Side-chain substitutions in a minibinder against a Lactobacillus M48 metalloprotease

The binder covered a patch of a Lactobacillus M48 family metalloprotease where strands bearing hydrophobic side chains lay beside an acidic loop. The binder itself was helical and 92 residues long. All structures and effects described here came from a prediction model, and real binding may differ.

Target sequence: MRNLGKEELIEYLLNYAFKQSLSYILVKGETYDPALSFKNAHKMVINTNWHTSNELPFIIGHEIGHLMLGDSGIAY

Starting binder sequence: MSILERFIKEKLSGYSPKEKERIKGSLEYISEIIKTIAESGDYNEEQLKFYLRQQKKNKYFPVYVDYLNYLKENGNPKAEEILELLSEVLKE

Modelled complex:
């Protein structure tokens, strides 16, 4: 039951990123490949194989926040 | 043939097809990071160091270091820059 909203939330956040003109790429990396955001490129790289998949919506939201607010971000 | 595909054929011949696909995924991730740095001309050093610290936890980490060296040997200055940051991380 807890996973019913995960894919929908990811889809919502990626659609939101698209509407904000943020680029993203999803790559099936290694278990411990954290997400990265690139302020000048307005782009985030997201690992679909992150070791804790329930964190992915939070990770994506966090990277979007950094890119939209212009903060220096720590990758997750 | 791409440089990534050449690396896999030349350096990973001893790995099973399943292992090669797993390794290829992380090599694609690394390649995308390098490409983005080259295109944007900028990166956050603390973010990239954090990424490199996490790389040490990955099962095939030595292979990923070999790939960075392969890219450097083939004239990629961003791979060299990342290897310099990695050396700092490894001293921690």
């Amino acid at each position: 039951m807890r996973n019913l909203g995960k894919e929908e939330l990811i889809e919502y956040l990626l659609n939101y990123a698209f509407k904000q003109s943020l680029s993203y790429i999803l790559v099936k990396g290694e278990t411990y490949d954290p997400a990265l955001s690139f302020k000048n490129a307005h782009k985030m790289v997201i690992n679909t194989n992150w070791h804790t998949s329930n964190e992915l919506p939070f990770i994506i939201g966090h990277e979007i926040g950094h890119l939209m607010l212009g903060d220096s971000g720590i990758a997750y | 043939m791409s440089i990534l595909e050449r690396f896999i054929k030349e350096k990973l011949s001893g790995y099973s097809p399943k292992e090669k696909e797993r390794i290829k995924g992380s090599l694609e991730y690394i390649s995308e990071i390098i490409k983005t740095i080259a295109e944007s001309g900028d990166y956050n050093e603390e973010q990239l160091k954090f990424y490199l610290r996490q790389q040490k936890k990955n099962k095939y980490f030595p292979v990923y270091v070999d790939y960075l060296n392969y890219l450097k040997e083939n004239g990629n200055p961003k791979a060299e820059e990342i290897l310099e940051l990695l050396s700092e991380v490894l001293k921690e």

Binder helices 2 and 3 made most of the starting contacts, meeting target V27, L36, F38 and V45 on the strands and target E30, Y32, D33 and P34 in the loop. Substitutions always refer to the binder, and each step was compared with the baseline, the best design up to that point.

1. The first step was K11N/Q55N. K11, in helix 1, had no stable contact with the target, while Q55, in helix 3, hydrogen-bonded to target D33. The pair was expected to enhance affinity and became the baseline. Binder N55 kept that bond, and its backbone now bonded to the backbone of target Y32. The shorter amide may have let the two chains approach more closely, although K11N could also have contributed.

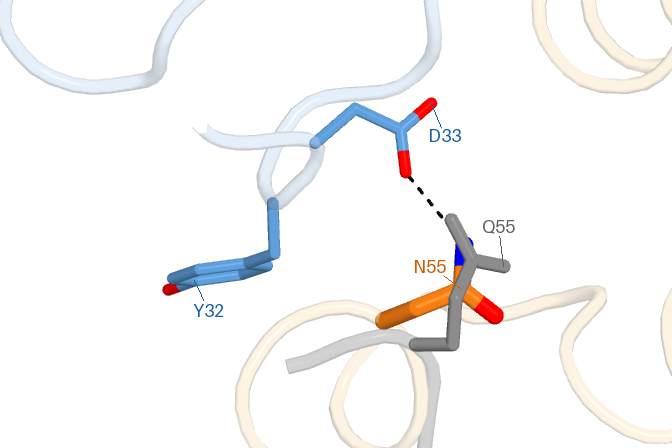
Q55N beside target Y32 and D33, with the old side chain in gray, the new one in orange and target residues in blue. Here and below, any dashes link polar atoms that lie close in one sampled model; the text follows the consensus of the predictions, so the two can differ.

2. F50Y/Y51M changed neighbors in helix 3. F50 had packed against target P34, and Y51 against target D33, P34 and L36. Affinity was expected to rise, and both substitutions were kept. Binder Y50 still met the proline, while M51 held target P34 and L36 but lost D33. These contacts did not explain the gain.

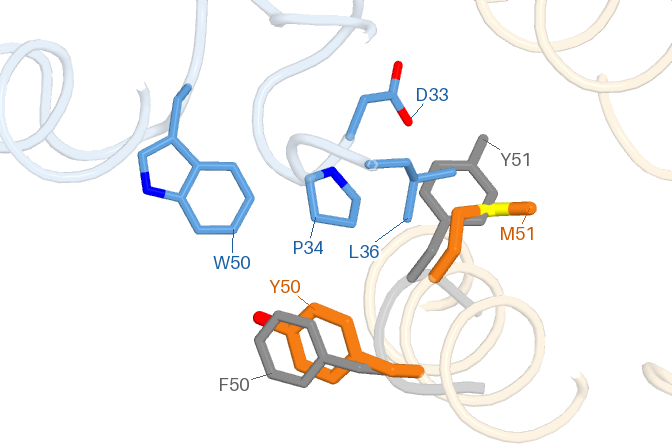
F50Y/Y51M near target D33, P34, L36 and W50.

3. In D42E/Q47V, the loop residue D42 had rested on target F38 and N40 and bonded to the backbone of target N40 and A41. Q47, in helix 3, had only grazed target L36 and S37. The changes were expected to reduce affinity and were discarded. Binder E42 shifted its backbone bonds to target K39 and N40, V47 only brushed target L36, and the new backbone bond from step 1 disappeared. Either substitution might have disturbed the fit.

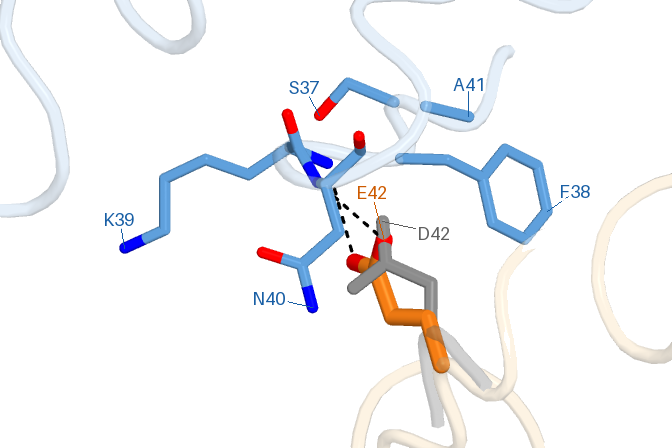
D42E beside target S37, F38, K39, N40 and A41.

4. D42L/Y50W replaced the same aspartate, along with the tyrosine lying on target P34. Expected affinity was essentially unchanged, so the baseline stood. Binder L42 lost the hydrogen bonds and scarcely reached target N40, whereas the larger ring of binder W50 covered target P34, A75 and Y76. A loss and a gain may have cancelled, or neither may have mattered much.

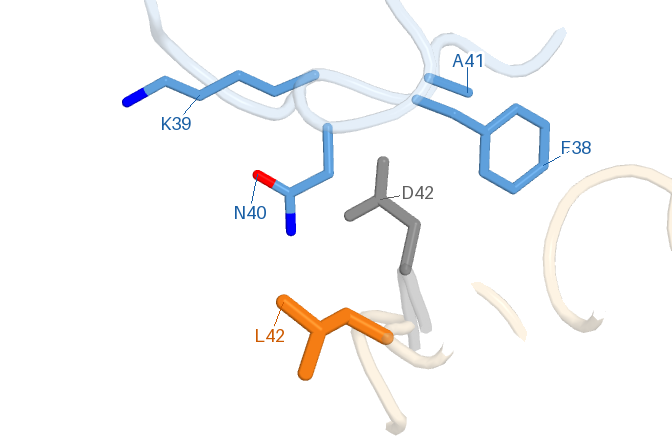
D42L beside target F38, K39, N40 and A41.

5. S26G removed a helix 2 side chain that had hydrogen-bonded to target D33. On its own, this was expected to enhance affinity, and it entered the baseline. The glycine made only glancing contact with target G29, E30 and D33. Glycine usually destabilizes a helix, but here room for the target loop may have been worth more than the serine's bond.

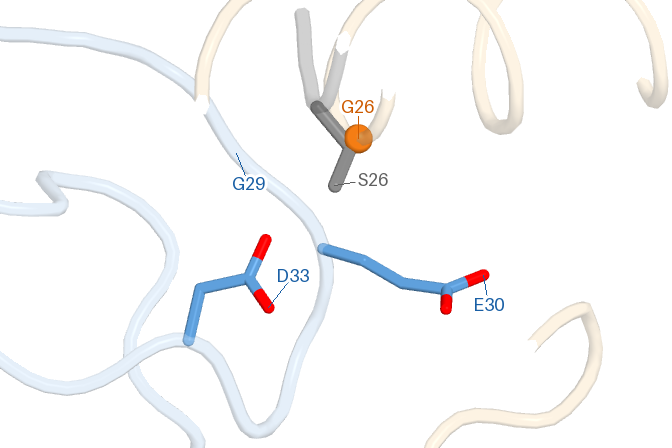
S26G facing target G29, E30 and D33.

6. Y29K/E39K placed lysines in helix 2. Y29 had packed against target D33, P34 and V45 and bonded to the P34 backbone, while E39 lay at the edge of target K43. A large reduction in affinity was expected, and the pair was dropped. Binder K29 formed a salt bridge with target D33, but binder N58 lost its bond to that aspartate, and binder K39 made no lasting contact. A flexible chain probably replaced the ring poorly, and target K43 may have repelled the other lysine.

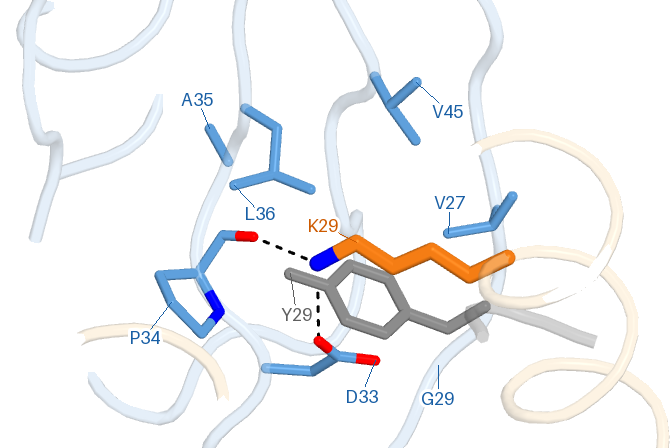
Y29K among target V27, G29, D33, P34, L36 and V45.

7. Q47F/N58S altered two amides. Q47 had packed on target L36 and bonded to the S37 backbone. N58, in the loop after helix 3, had touched target E30 and Y32 and bonded to D33 and the Y32 backbone. The step was expected to reduce affinity and was not retained. Binder F47 met target H66 instead, and S58 reached only target E30. The lost amide bonds were a plausible cause.

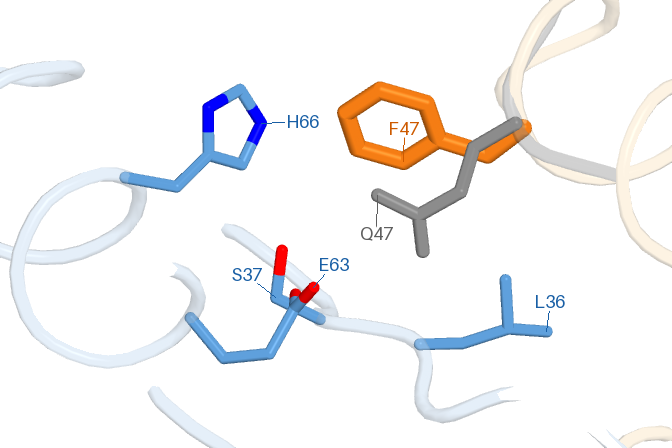
Q47F near target L36, S37, E63 and H66.

8. E19D/M51Y shortened a helix 2 residue with no stable target contact and reversed part of step 2, replacing the methionine that lay on target P34 and L36. This combination was expected to enhance affinity and became the baseline. Binder D19 stayed clear of the target, Y51 regained target D33, and binder Y29 recovered a bond to the target V45 backbone. The broad ring probably suited this surface better, hinting that F50Y had driven the gain in step 2, though neither was tested alone.

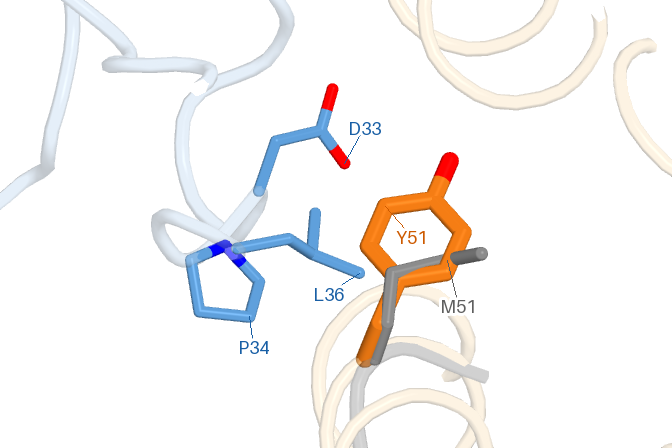
M51Y against target D33, P34 and L36.

9. Y29V/Y64H exchanged two tyrosines. Y29 now touched target V27, G29, D33, V45, I46 and N47 and bonded to the backbone at P34, V45 and N47. Y64, in helix 4, bonded to target E30. Lower affinity was expected, so both tyrosines stayed. Binder H64 preserved its bond, but V29 reached only target V27, which pointed to the small valine as the likelier cause.

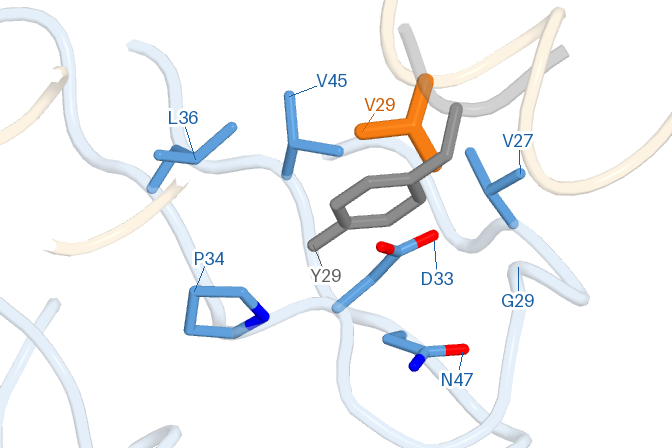
Y29V among target V27, G29, D33, P34, V45 and N47.

10. Next came T36I/Q47N. T36, in helix 2, had packed on target F38 and K43 and hydrogen-bonded to the lysine. Q47 by now bonded to target S37 and E63 as well as the S37 backbone. The pair was expected to reduce affinity sharply and was set aside. Binder I36 kept the packing but had no hydroxyl for target K43, which also lost its salt bridge with binder E32. Binder N47 retained only the backbone bond, suggesting that polar losses at both sites outweighed any added hydrophobicity.

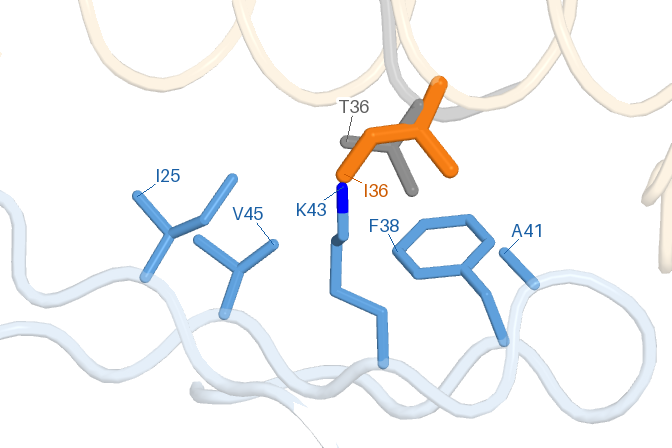
T36I near target I25, F38, A41, K43 and V45.

11. N58L put a similarly sized hydrophobic residue in place of the asparagine bonded to target D33 and the Y32 backbone. It was expected to reduce affinity and was not adopted. The leucine still packed on target E30 and Y32 but made no hydrogen bonds, so the amide's value probably lay in its polarity.

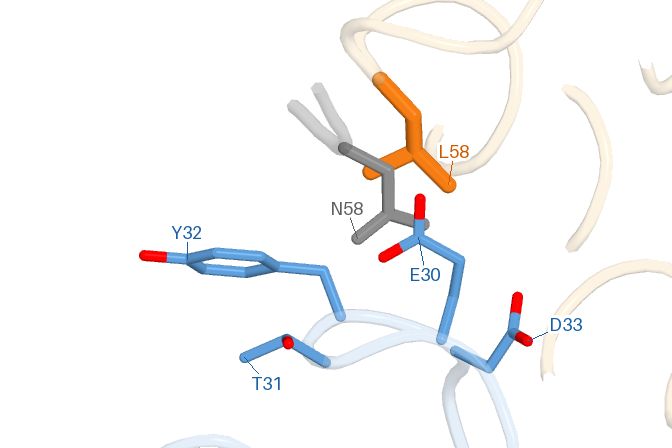
N58L beside target E30, T31, Y32 and D33.

12. In G25F/Y64F, the helix 2 glycine had lain just within reach of target K28, G29 and E30, and Y64 had bonded to target E30. Affinity was expected to fall steeply, leaving the baseline in place. Binder F25 packed on target K28 and G29, while F64 lost steady contact and binder R22 stopped packing on target E30. Crowding of the loop, loss of the hydroxyl, or both could have been responsible.

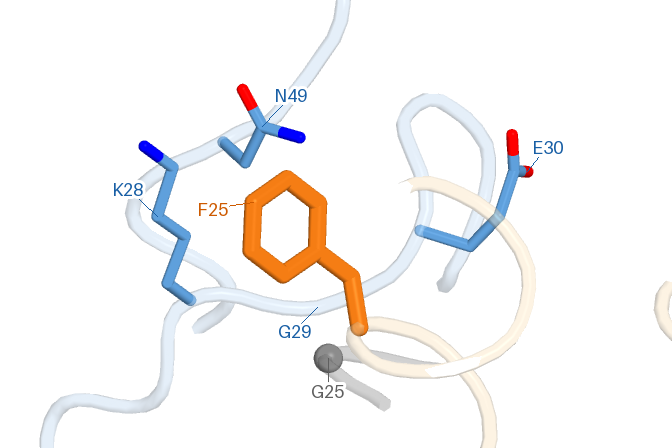
G25F beside target K28, G29, E30 and N49.

13. Y29H/Y51R replaced the tyrosine reaching from the target loop to the strands and the one covering target D33, P34 and L36. This step was expected to reduce affinity greatly and was rejected. Binder H29 touched only target V27 and D33, without backbone bonds. Binder R51 met target P34 and L36 but formed no salt bridge with D33. Both sites seemed to prefer a large, uncharged ring.

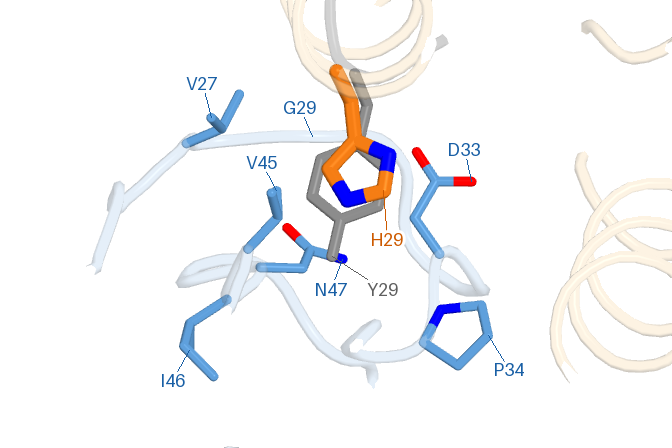
Y29H among target V27, G29, D33, P34, V45, I46 and N47.

14. Q47V/K59L changed the glutamine bonded to target S37 and E63, and a loop lysine that skimmed target E30. With affinity expected to decline, the baseline was kept. Binder V47 packed on target L36 and F38, and L59 had no stable contact. The extra packing apparently did not repay the lost bonds, although removing a positive charge near the acidic loop may also have counted.

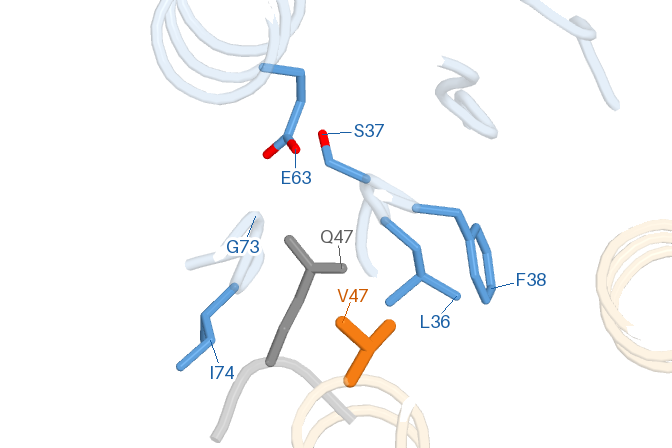
Q47V near target L36, S37, F38 and E63.

15. Q47R changed that glutamine alone, at its site beside target L36, S37 and E63. The arginine was expected to reduce affinity and was not carried forward. It touched only target L36 and made no salt bridge with E63. Together with the other variants here, this suggested that glutamine had the length and bonding geometry the site favored.

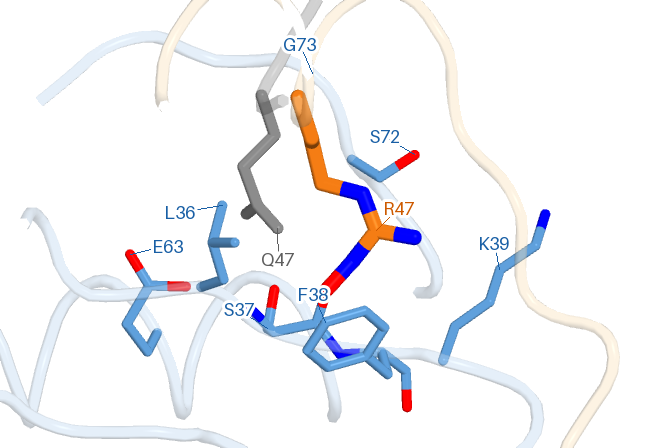
Q47R near target L36, S37, F38, K39 and E63.

16. R22H/Y51V replaced a helix 2 arginine salt-bridged to target E30 and the tyrosine on target D33, P34 and L36. A large loss of affinity was expected, and neither change was kept. Binder H22 offered target E30 only a hydrogen bond and packing, while V51 touched just target P34. Weaker charge pairing and reduced coverage probably both played a part.

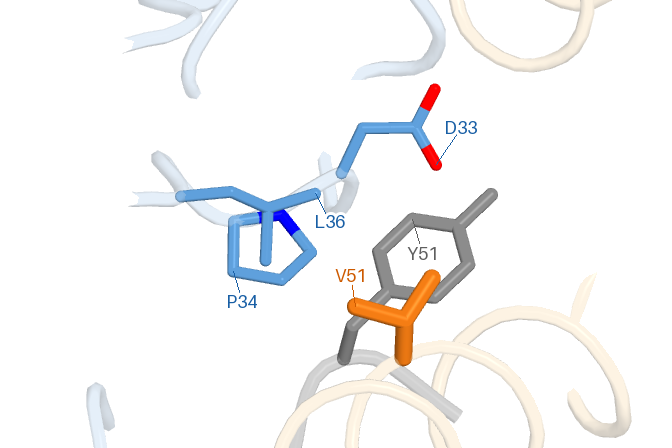
Y51V against target D33, P34 and L36.

17. E32D/Q54D introduced two aspartates. E32, in helix 2, had lain across target I25, V27 and V45 and formed a salt bridge with K43. Q54, in helix 3, had packed on target Y32 and P34. The pair was expected to reduce affinity severely and was discarded. The binder could no longer be placed reliably, so its contacts could not be read. Shorter reach, or added negative charge near the acidic loop, might have been to blame.

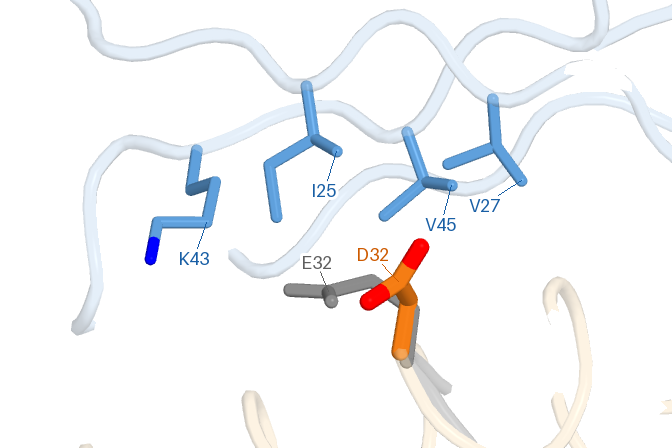
E32D near target I25, V27, K43 and V45.

18. Y29F/N58S replaced the tyrosine bonded to the backbone of target P34, V45 and N47, and the asparagine bonded to target Y32 and D33. Expected affinity fell, and the baseline remained. Binder F29 kept most of the packing but no hydrogen bonds, and S58 again reached only target E30. The tyrosine hydroxyl may have mattered, but N58S prevented a clean test.

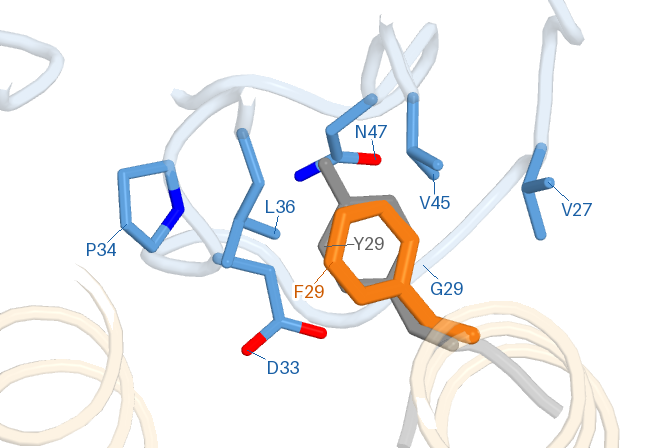
Y29F among target V27, G29, D33, P34, L36, V45 and N47.

19. In D42E/Y50L, the aspartate had bonded to target N40, and the tyrosine had packed on target P34 and Y76. These substitutions were expected to reduce affinity and were not kept. Binder E42 bonded to the backbone of target K39 and N40, while L50 hardly reached target P34. Losing the ring was a plausible cause, though D42E had also accompanied a decline in step 3.

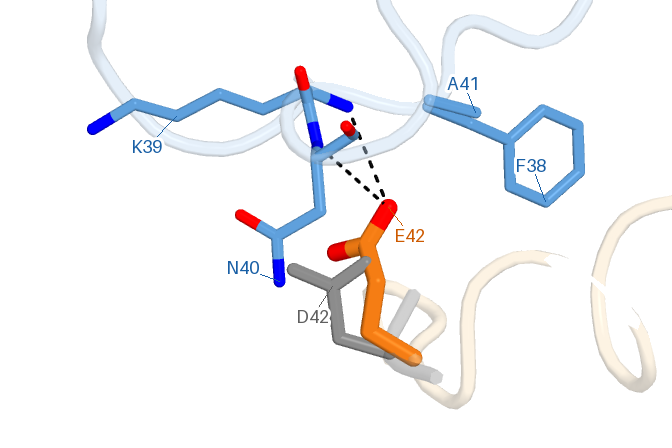
D42E beside target F38, K39, N40 and A41.

The best design was the baseline from step 8, carrying K11N/E19D/S26G/F50Y/Q55N. Its interface was modelled with confidence, and its expected affinity was far above that of the starting binder.

Final binder sequence: MSILERFIKENLSGYSPKDKERIKGGLEYISEIIKTIAESGDYNEEQLKYYLRQNKKNKYFPVYVDYLNYLKENGNPKAEEILELLSEVLKE

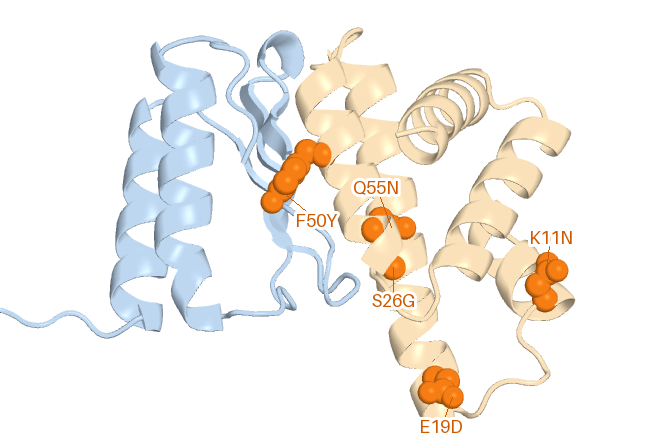
The final complex, with the target in pale blue, the binder in pale orange and side chains that differ from the start as orange spheres.

The predictions favored an aromatic center surrounded by well-matched polar residues, although most of the evidence came from paired substitutions. Binder Y29 combined broad packing with bonds to the target backbone, and binder Y50 and Y51 covered target P34. Single substitutions gave the clearest preferences: glycine over serine at binder position 26, glutamine at 47 for target S37 and E63, and asparagine at 58 for target Y32 and D33.

Around these, the favored design offered the acidic loop a positive charge and hydrogen-bond donors, with binder R22 and Y64 meeting target E30 and binder N55 meeting target D33. Binder E32, T36 and E39 supplied negative charge and a hydroxyl to target K43. The predictions argued against small or charged replacements for the central tyrosines, against trading bonded polar side chains for hydrophobic ones and, less certainly, against bulk at binder position 25 or aspartates at 32 and 54.